# Tuning a nanobody against an Atribacteria host attachment protein

The target is a host attachment protein from an Atribacteria bacterium, or possibly one domain of it.

Target sequence: MEKLFGLWVDHEKAIIVSLIDGSHKVTNVESDIEGRFRLKGGSRSNTPWGIQSATSESKRDFRYIKHLNIYFQHIIDLLKDAKQIYIFGPGEAKFELKKKIEKNNILLDKISDIETTDKLTEPQIVAKVKKYFEEE

Starting nanobody (VHH) sequence: QVQLQESGGGLVQPGGSLRLSCTASESLDGFDIYGWYRQISGKERELVARIIEFLDITDYSDSVKGRFTITRDNTKNTVYLQMNSLKRGDTAVYYCNAVGLGVIPDEDIWGQGTQVTVSS

Backbone model:
């Protein structure tokens, strides 16, 4: 059975709402990122995973990138049966997740909308997802 | 597997410009990080520039910042390095690199390198 998904996402967590046959299910995914730093467009070692020694800042940046990739991959795994995906959230995470999804041939054309929103409570997120797909 | 081929190297005078190209034999859709590295004679290979695509981040080493620009053409499976205001210290073999992030192990591929020589 194909599912309609809406999700609120930032760099710390995703709240995923699936709709099927008039009911809904909420799944929470939390990032392993402790929120202590964000990757900037700064210096890097000679390789991303470098045998050539990186500075401690560069090693931290690789850990951040890998943790963020693991987090987005967990979200993508939960979306495997999607018919449509509606993504929203307050910052850059939704656009970064969209780019990861677009590399997945199965999900490439399933994103129906992406929207910038403020921080929302779980009930608000559920209501927003239900409203979006009722108007579809 | 996917192979990377660099081109555009050569001899140029100080202050001059070159554009390096790195073309993939197949789609780079499984890759997340694209970069240029260089090896100056007698030194270890060092990062020049990289793109971390899903984060929209572009990194440059301090020695090239403001002079070099990395770009990617998604439709041509090609990564470019525009090198302006070249200095003698930029003389090196330049290597293209692509990295696919995975759980373990990451995919990591390299081109064969192209020589850039800055000399009057």
């Amino acid at each position: 059975m194909e599912k309609l998904f809406g999700l609120w996402v930032d760099h710390e967590k995703a709240i995923i709402v699936s709709l099927i046959d008039g009911s809904h299910k909420v799944t929470n995914v939390e990032s392993d990122i402790e929120g202590r730093f964000r990757l900037k467009g700064g210096s890097r070692s000679n390789t991303p995973w470098g045998i050539q020694s990186a500075t401690s800042e560069s090693k931290r940046d690789f850990r951040y990138i890998k943790h963020l990739n693991i987090y987005f991959q967990h979200i993508i795994d939960l979306l495997k049966d999607a018919k449509q995906i509606y993504i929203f959230g307050p910052g850059e995470a939704k656009f970064e997740l969209k780019k990861k999804i677009e590399k997945n041939n199965i999900l490439l054309d399933k994103i129906s909308d992406i929207e910038t929103t403020d921080k929302l409570t779980e009930p608000q997120i559920v209501a927003k997802v239900k409203k979006y797909f009722e108007e579809e | 597997q996917v192979q990377l081929q660099e081109s555009g190297g050569g001899l140029v005078q100080p202050g001059g410009s070159l554009r390096l190209s790195c073309t993939a034999s197949e789609s780079l859709d499984g890759f997340d990080i694209y970069g240029w590295y260089r090896q100056i004679s007698g030194k270890e290979r060092e990062l020049v520039a990289r793109i971390i695509e899903f984060l929209d981040i572009t990194d440059y080493s301090d020695s090239v910042k403001g002079r070099f620009t990395i770009t990617r053409d998604n439709t041509k499976n090609t990564v470019y390095l525009q090198m302006n205001s070249l200095k003698r210290g930029d003389t090196a073999v330049y290597y293209c690199n692509a990295v696919g992030l995975g759980v373990i192990p990451d995919e990591d591929i390299w081109g064969q390198g192209t020589q850039v020589t800055v000399s009057s």

The site is a mostly helical surface, where lysines such as K66, K100 and K103 sit among the nonpolar I65, L68 and F72, with target loops alongside. Residues are numbered sequentially along each chain, without an antibody numbering scheme.

All structures and binding outcomes here are computed, and none is measured. Each step mutates the nanobody and compares the result with the baseline, the best design so far.

## Step 1: D29N

D29, in CDR1, only grazes the target's K103. What happens when it loses its charge?

Prediction: D29N is favored by the calculation and becomes the baseline. N29 still only grazes K103, but the pose shifts and the nanobody's R50 now rests against the target's W49. Nothing at position 29 itself explains the gain.

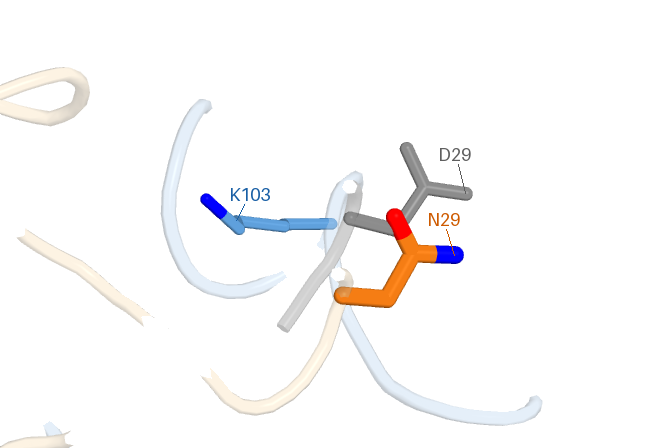
D29N near K103, with the old side chain in gray, the new one in orange and the target in blue. Each close-up shows one of several predicted models, with close polar atoms joined by dashes; the text follows the consensus of the predictions, so the two can differ.

## Step 2: F54N/D59I/G102R

In CDR2, F54 lies against the target's I65, L68, F72 and K100, and D59 against W49. G102, in CDR3, brushes N69. How does changing all three play out?

Prediction: The calculation strongly disfavors the trio and finds no reliable pose. A small polar asparagine probably cannot replace a ring on that nonpolar patch, though the other mutations may share the blame.

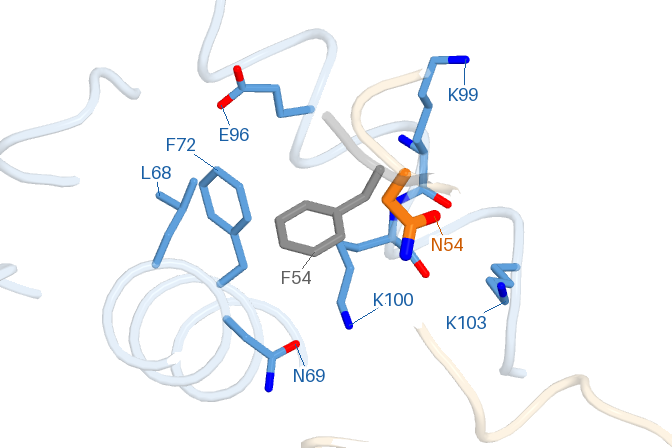
F54N laid onto the earlier pose, among target residues including L68, F72 and K100.

## Step 3: D108E

D108, in CDR3, makes no consistent contact with the target. Does a longer acid matter here?

Prediction: The calculation is indifferent, so D108 stays. The pose moves, but E108 finds no lasting partner either.

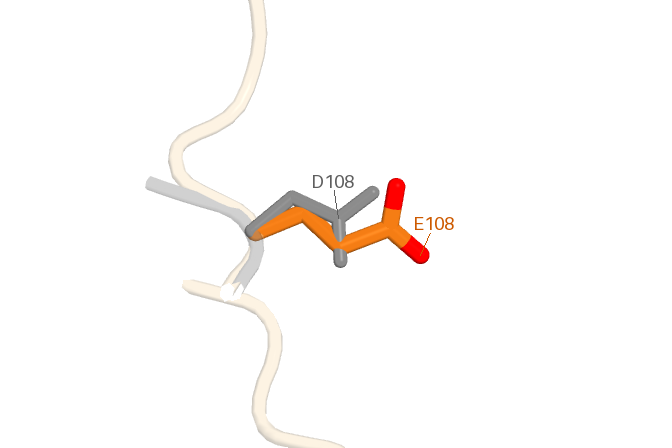
D108E, with the old binder laid onto the new pose and no target residue close enough to draw.

## Step 4: D59V

The nanobody's D59 leans on the target's W49. How does a small nonpolar side chain compare?

Prediction: It is about even, and the baseline stands. The pose shifts, and both V59 and R50 lose steady touch with W49, suggesting that those contacts contribute little.

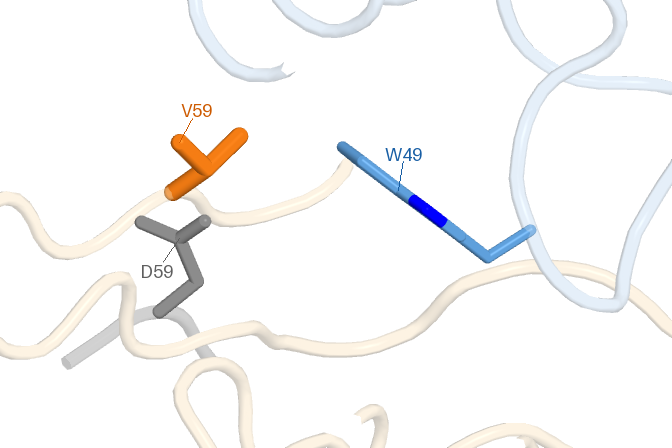
D59V beside the target's W49.

## Step 5: I57R

In the baseline, I57 of CDR2 has no stable target contact. What does a long, positive side chain do there?

Prediction: The calculation favors I57R, which is carried forward. R57 forms a salt bridge with the target's D61, and in the shifted pose so does the nanobody's R50. These pairings probably outweigh the drawback of bringing the nanobody's negative D59 close to the same acid.

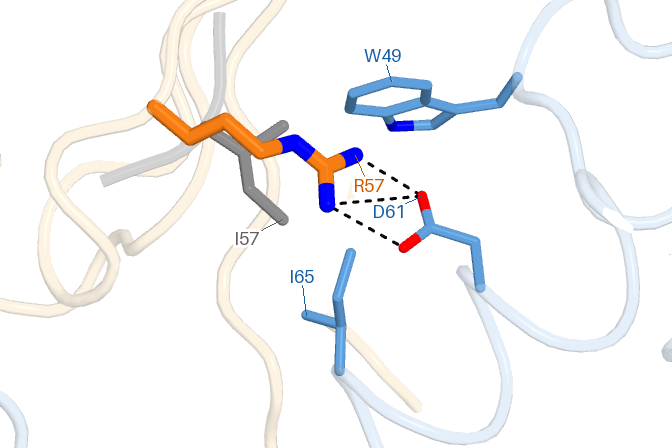
I57R with the target's W49, D61 and I65.

## Step 6: F31Y

F31, in CDR1, hydrogen-bonds through its backbone to the target's K103. Does a hydroxyl on its ring change anything?

Prediction: F31Y is neither favored nor disfavored, and F31 remains. The backbone bond survives, as one might expect of a contact that does not use the side chain. Elsewhere, the nanobody's V99 comes off the target's W49.

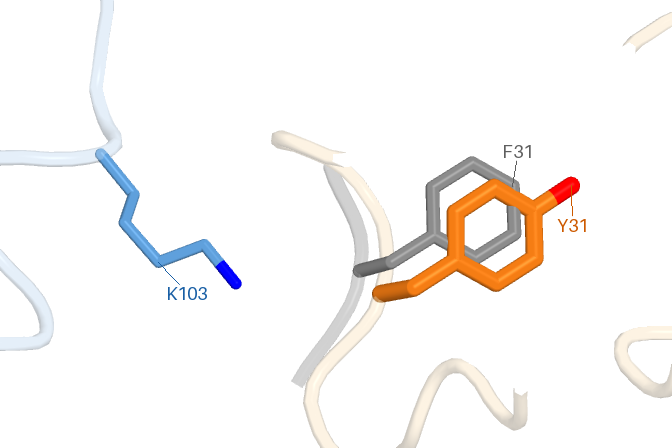
F31Y next to the target's K103.

## Step 7: F31M/R57F/L101I

F31 has its backbone bond to the target's K103, R57 pairs with D61, and L101 in CDR3 sits against K66 and N69. What do three nonpolar replacements bring?

Prediction: This set is heavily disfavored, with no trustworthy pose. Phenylalanine cannot make the salt bridge to D61, a plausible cause, but its effect is not separated from the other two.

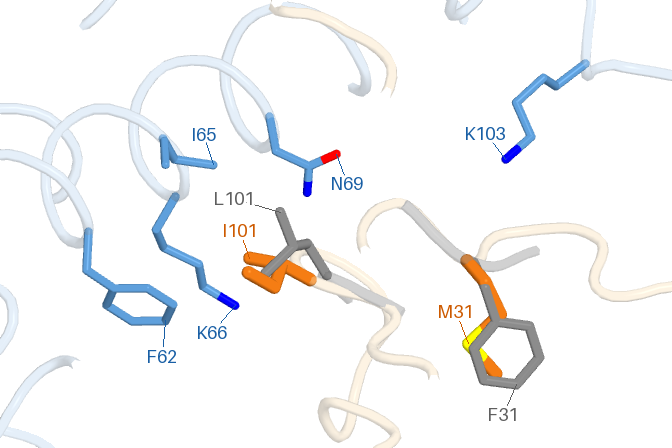
L101I and F31M laid onto the earlier pose, with target residues including K66, N69 and K103.

## Step 8: N97P

N97, at the base of CDR3, has no regular contact with the target. How does proline fare there?

Prediction: N97P is disfavored by the calculation and dropped. P97 makes no steady contact either, but the pose changes. The nanobody's V99 leaves the target's W49, L101 leaves N69, and D106 loses its salt bridge to K66, while R50 picks up F62. Proline restricts the backbone and lacks an amide hydrogen, so it may distort the loop that presents the lost contacts.

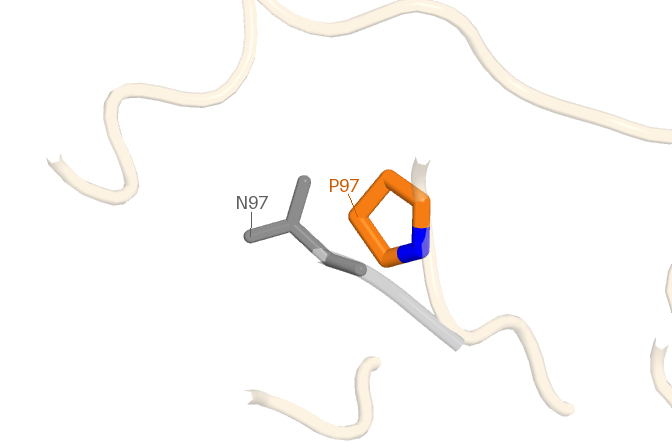
N97P, with the old binder laid onto the new pose and no target residue within drawing range.

## Step 9: Y34N/L55T/N97Q

Y34 in CDR1 hydrogen-bonds to the target's K103, L55 in CDR2 nestles against I65 and E96, and N97 has no steady partner. What is the effect of this polar set?

Prediction: No dependable pose emerges, and the variant is disfavored by a wide margin. The shorter N34 may fall short of K103, and T55 offers less packing surface, but neither is tested alone.

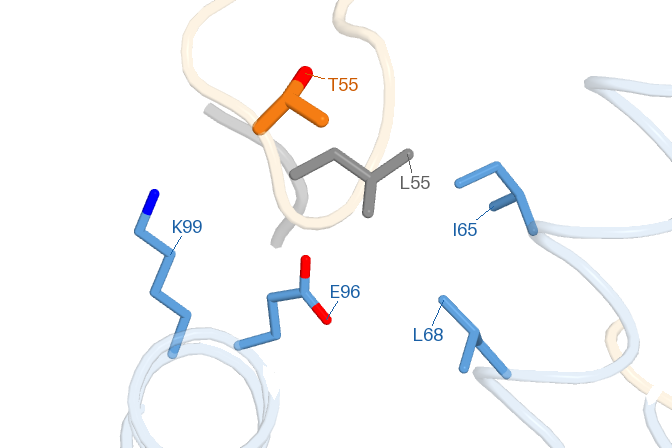
L55T with the target's I65, L68, E96 and K99.

## Step 10: N29H/D32Y/F54V

N29 skims the target's K103, while its CDR1 neighbor D32 forms a salt bridge with K100. F54 covers I65, L68, N69, F72 and K100. Where does this combination land?

Prediction: Far below the baseline, as the calculation strongly disfavors it and cannot place it with confidence. Losing both a charge pair and a large ring is a likely reason. Both variants that replace F54 fare badly, though each carries other mutations.

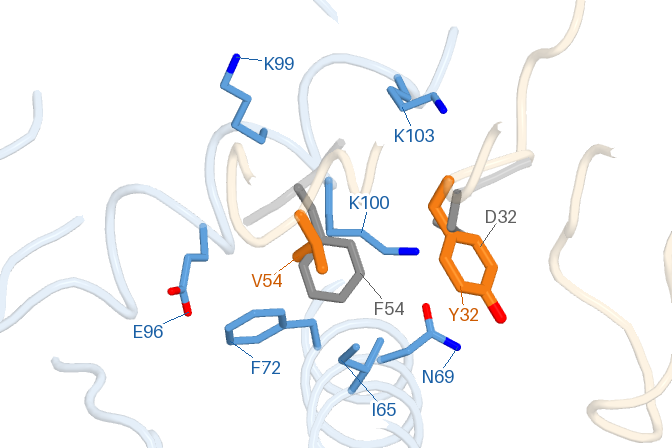
F54V and D32Y laid onto the earlier pose, near target residues including I65, F72 and K100.

## Step 11: N29Q

The nanobody's N29 makes only glancing contact with the target's K103. What does one more methylene do?

Prediction: The calculation has no real preference, and N29 is kept. Q29 hydrogen-bonds to K103, including its backbone, and to N105, yet these added bonds bring no clear gain in predicted binding.

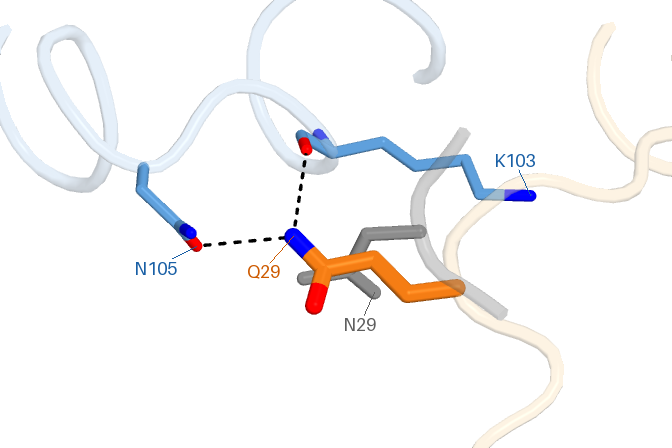
N29Q with the target's K103 and N105.

## Step 12: L28Q/N29E/G102Y

L28 and N29, both in CDR1, lightly touch the target's K103, and G102 just reaches N69. How are these replacements received?

Prediction: The calculation disfavors them, leaving the baseline in place. Q28 only brushes K103, and E29 does the same to K103 and N105. Y102 lies against Q73 and the nanobody's L101 gains F62, but V99 loses W49. That loss was tolerated with F31Y, so the contacts offer no clear explanation.

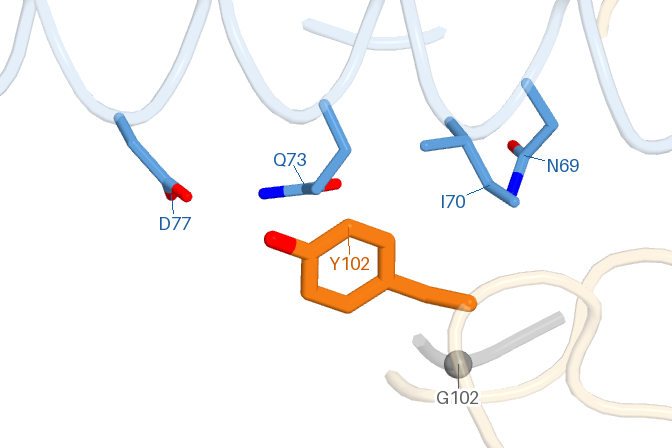
G102Y with the target's N69, I70, Q73 and D77.

## Step 13: D56E

D56, in CDR2, rests on the target's K99. Does extra reach make a difference?

Prediction: The result is essentially a tie, so D56 stays. E56 keeps the contact and adds a salt bridge to K99. Competition from water may leave such a pair worth little.

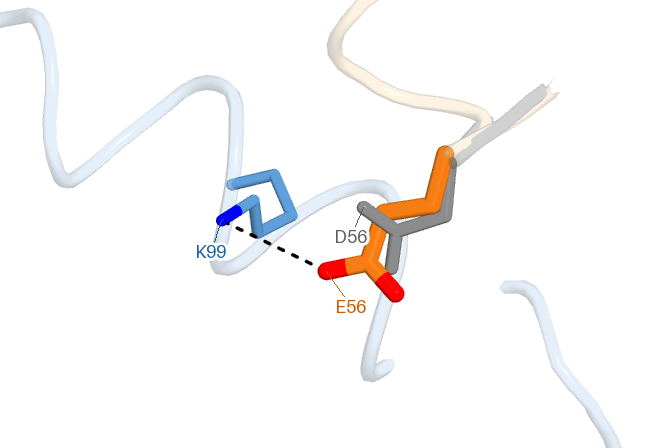
D56E beside the target's K99.

## Step 14: L28F/D32P/R57S

L28 is at the fringe of the target's K103, while D32 and R57 form salt bridges with K100 and D61, respectively. What follows from swapping them together?

Prediction: The variant is sharply disfavored and has no convincing pose. Neither salt bridge can form, and proline may also bend CDR1. Any of these could contribute.

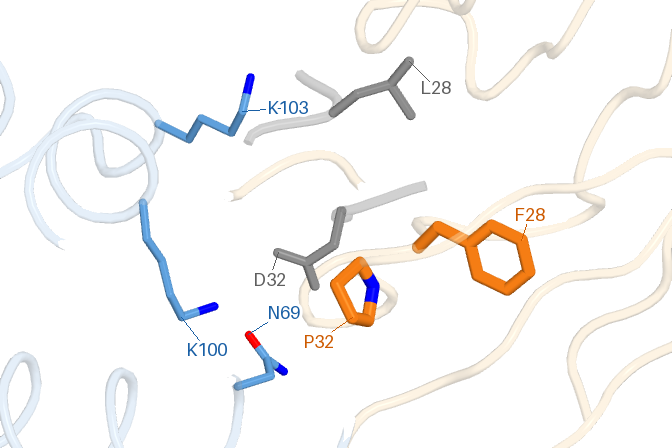
D32P and L28F with the target's N69, K100 and K103.

## Step 15: N29Q/P105S/D108E

N29 grazes the target's K103. In CDR3, P105 has no steady contact, and D108 now just touches W49. What do these three do in combination?

Prediction: The calculation strongly favors the set, making it the new baseline. Q29 hydrogen-bonds to the target's N105 and the backbone of K103, and E108 to the backbone of G50. S105 has no steady partner. Elsewhere, the framework's Y37 meets the target's I51, the backbone of G102 bonds to N69, and V103 settles against Q73.

Removing proline may let CDR3 fit more closely, but P105S is never tried alone. N29Q and D108E were each neutral singly, the latter on an earlier baseline, so the credit belongs to the combination.

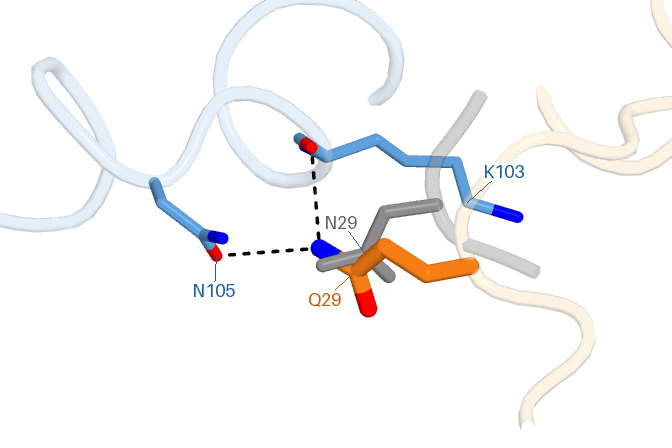
N29Q with the target's K103 and N105.

## The resulting design

The best design overall is D29Q/I57R/P105S/D108E. The calculation favors it far above the start and models its interface with confidence.

Final sequence: QVQLQESGGGLVQPGGSLRLSCTASESLQGFDIYGWYRQISGKERELVARIIEFLDRTDYSDSVKGRFTITRDNTKNTVYLQMNSLKRGDTAVYYCNAVGLGVISDEEIWGQGTQVTVSS

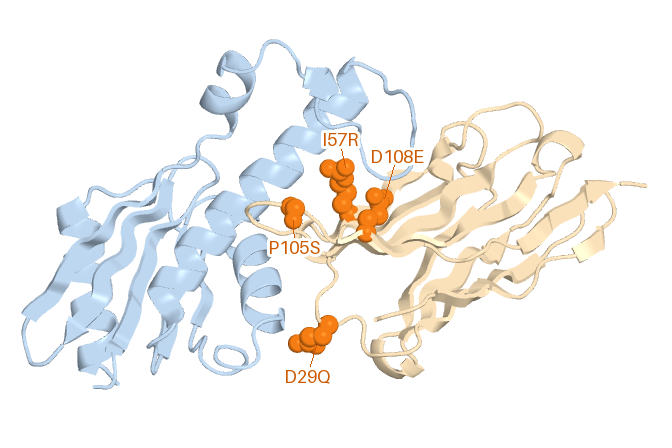
The whole final complex, with the target in pale blue, the binder in pale orange and side chains that differ from the start as orange spheres.

## What this target wants

The predictions favor keeping a large nonpolar ring at nanobody position 54, over the target's I65, L68 and F72, with I52 and L55 packing nearby. They also favor complementary charges: the nanobody's D32, E53 and D106 face K100, K103 and K66, while R50 and R57 face D61. The nanobody's Y34 and the backbone of F31 add hydrogen bonds to K103. Of these positions, only 57 is shown to matter by a single mutation.

The best model also grips the target's W49–S53 loop, using nonpolar and aromatic side chains such as the nanobody's V99, L101, Y37 and W110, plus a hydrogen bond from E108. Glutamine at 29, serine at 105 and glutamate at 108 are favored as a set.

The predictions argue against proline at 97, and against combinations that strip out F54, D32, R57, or Y34 with L55. An extra hydrogen bond or salt bridge is not always enough to improve predicted binding.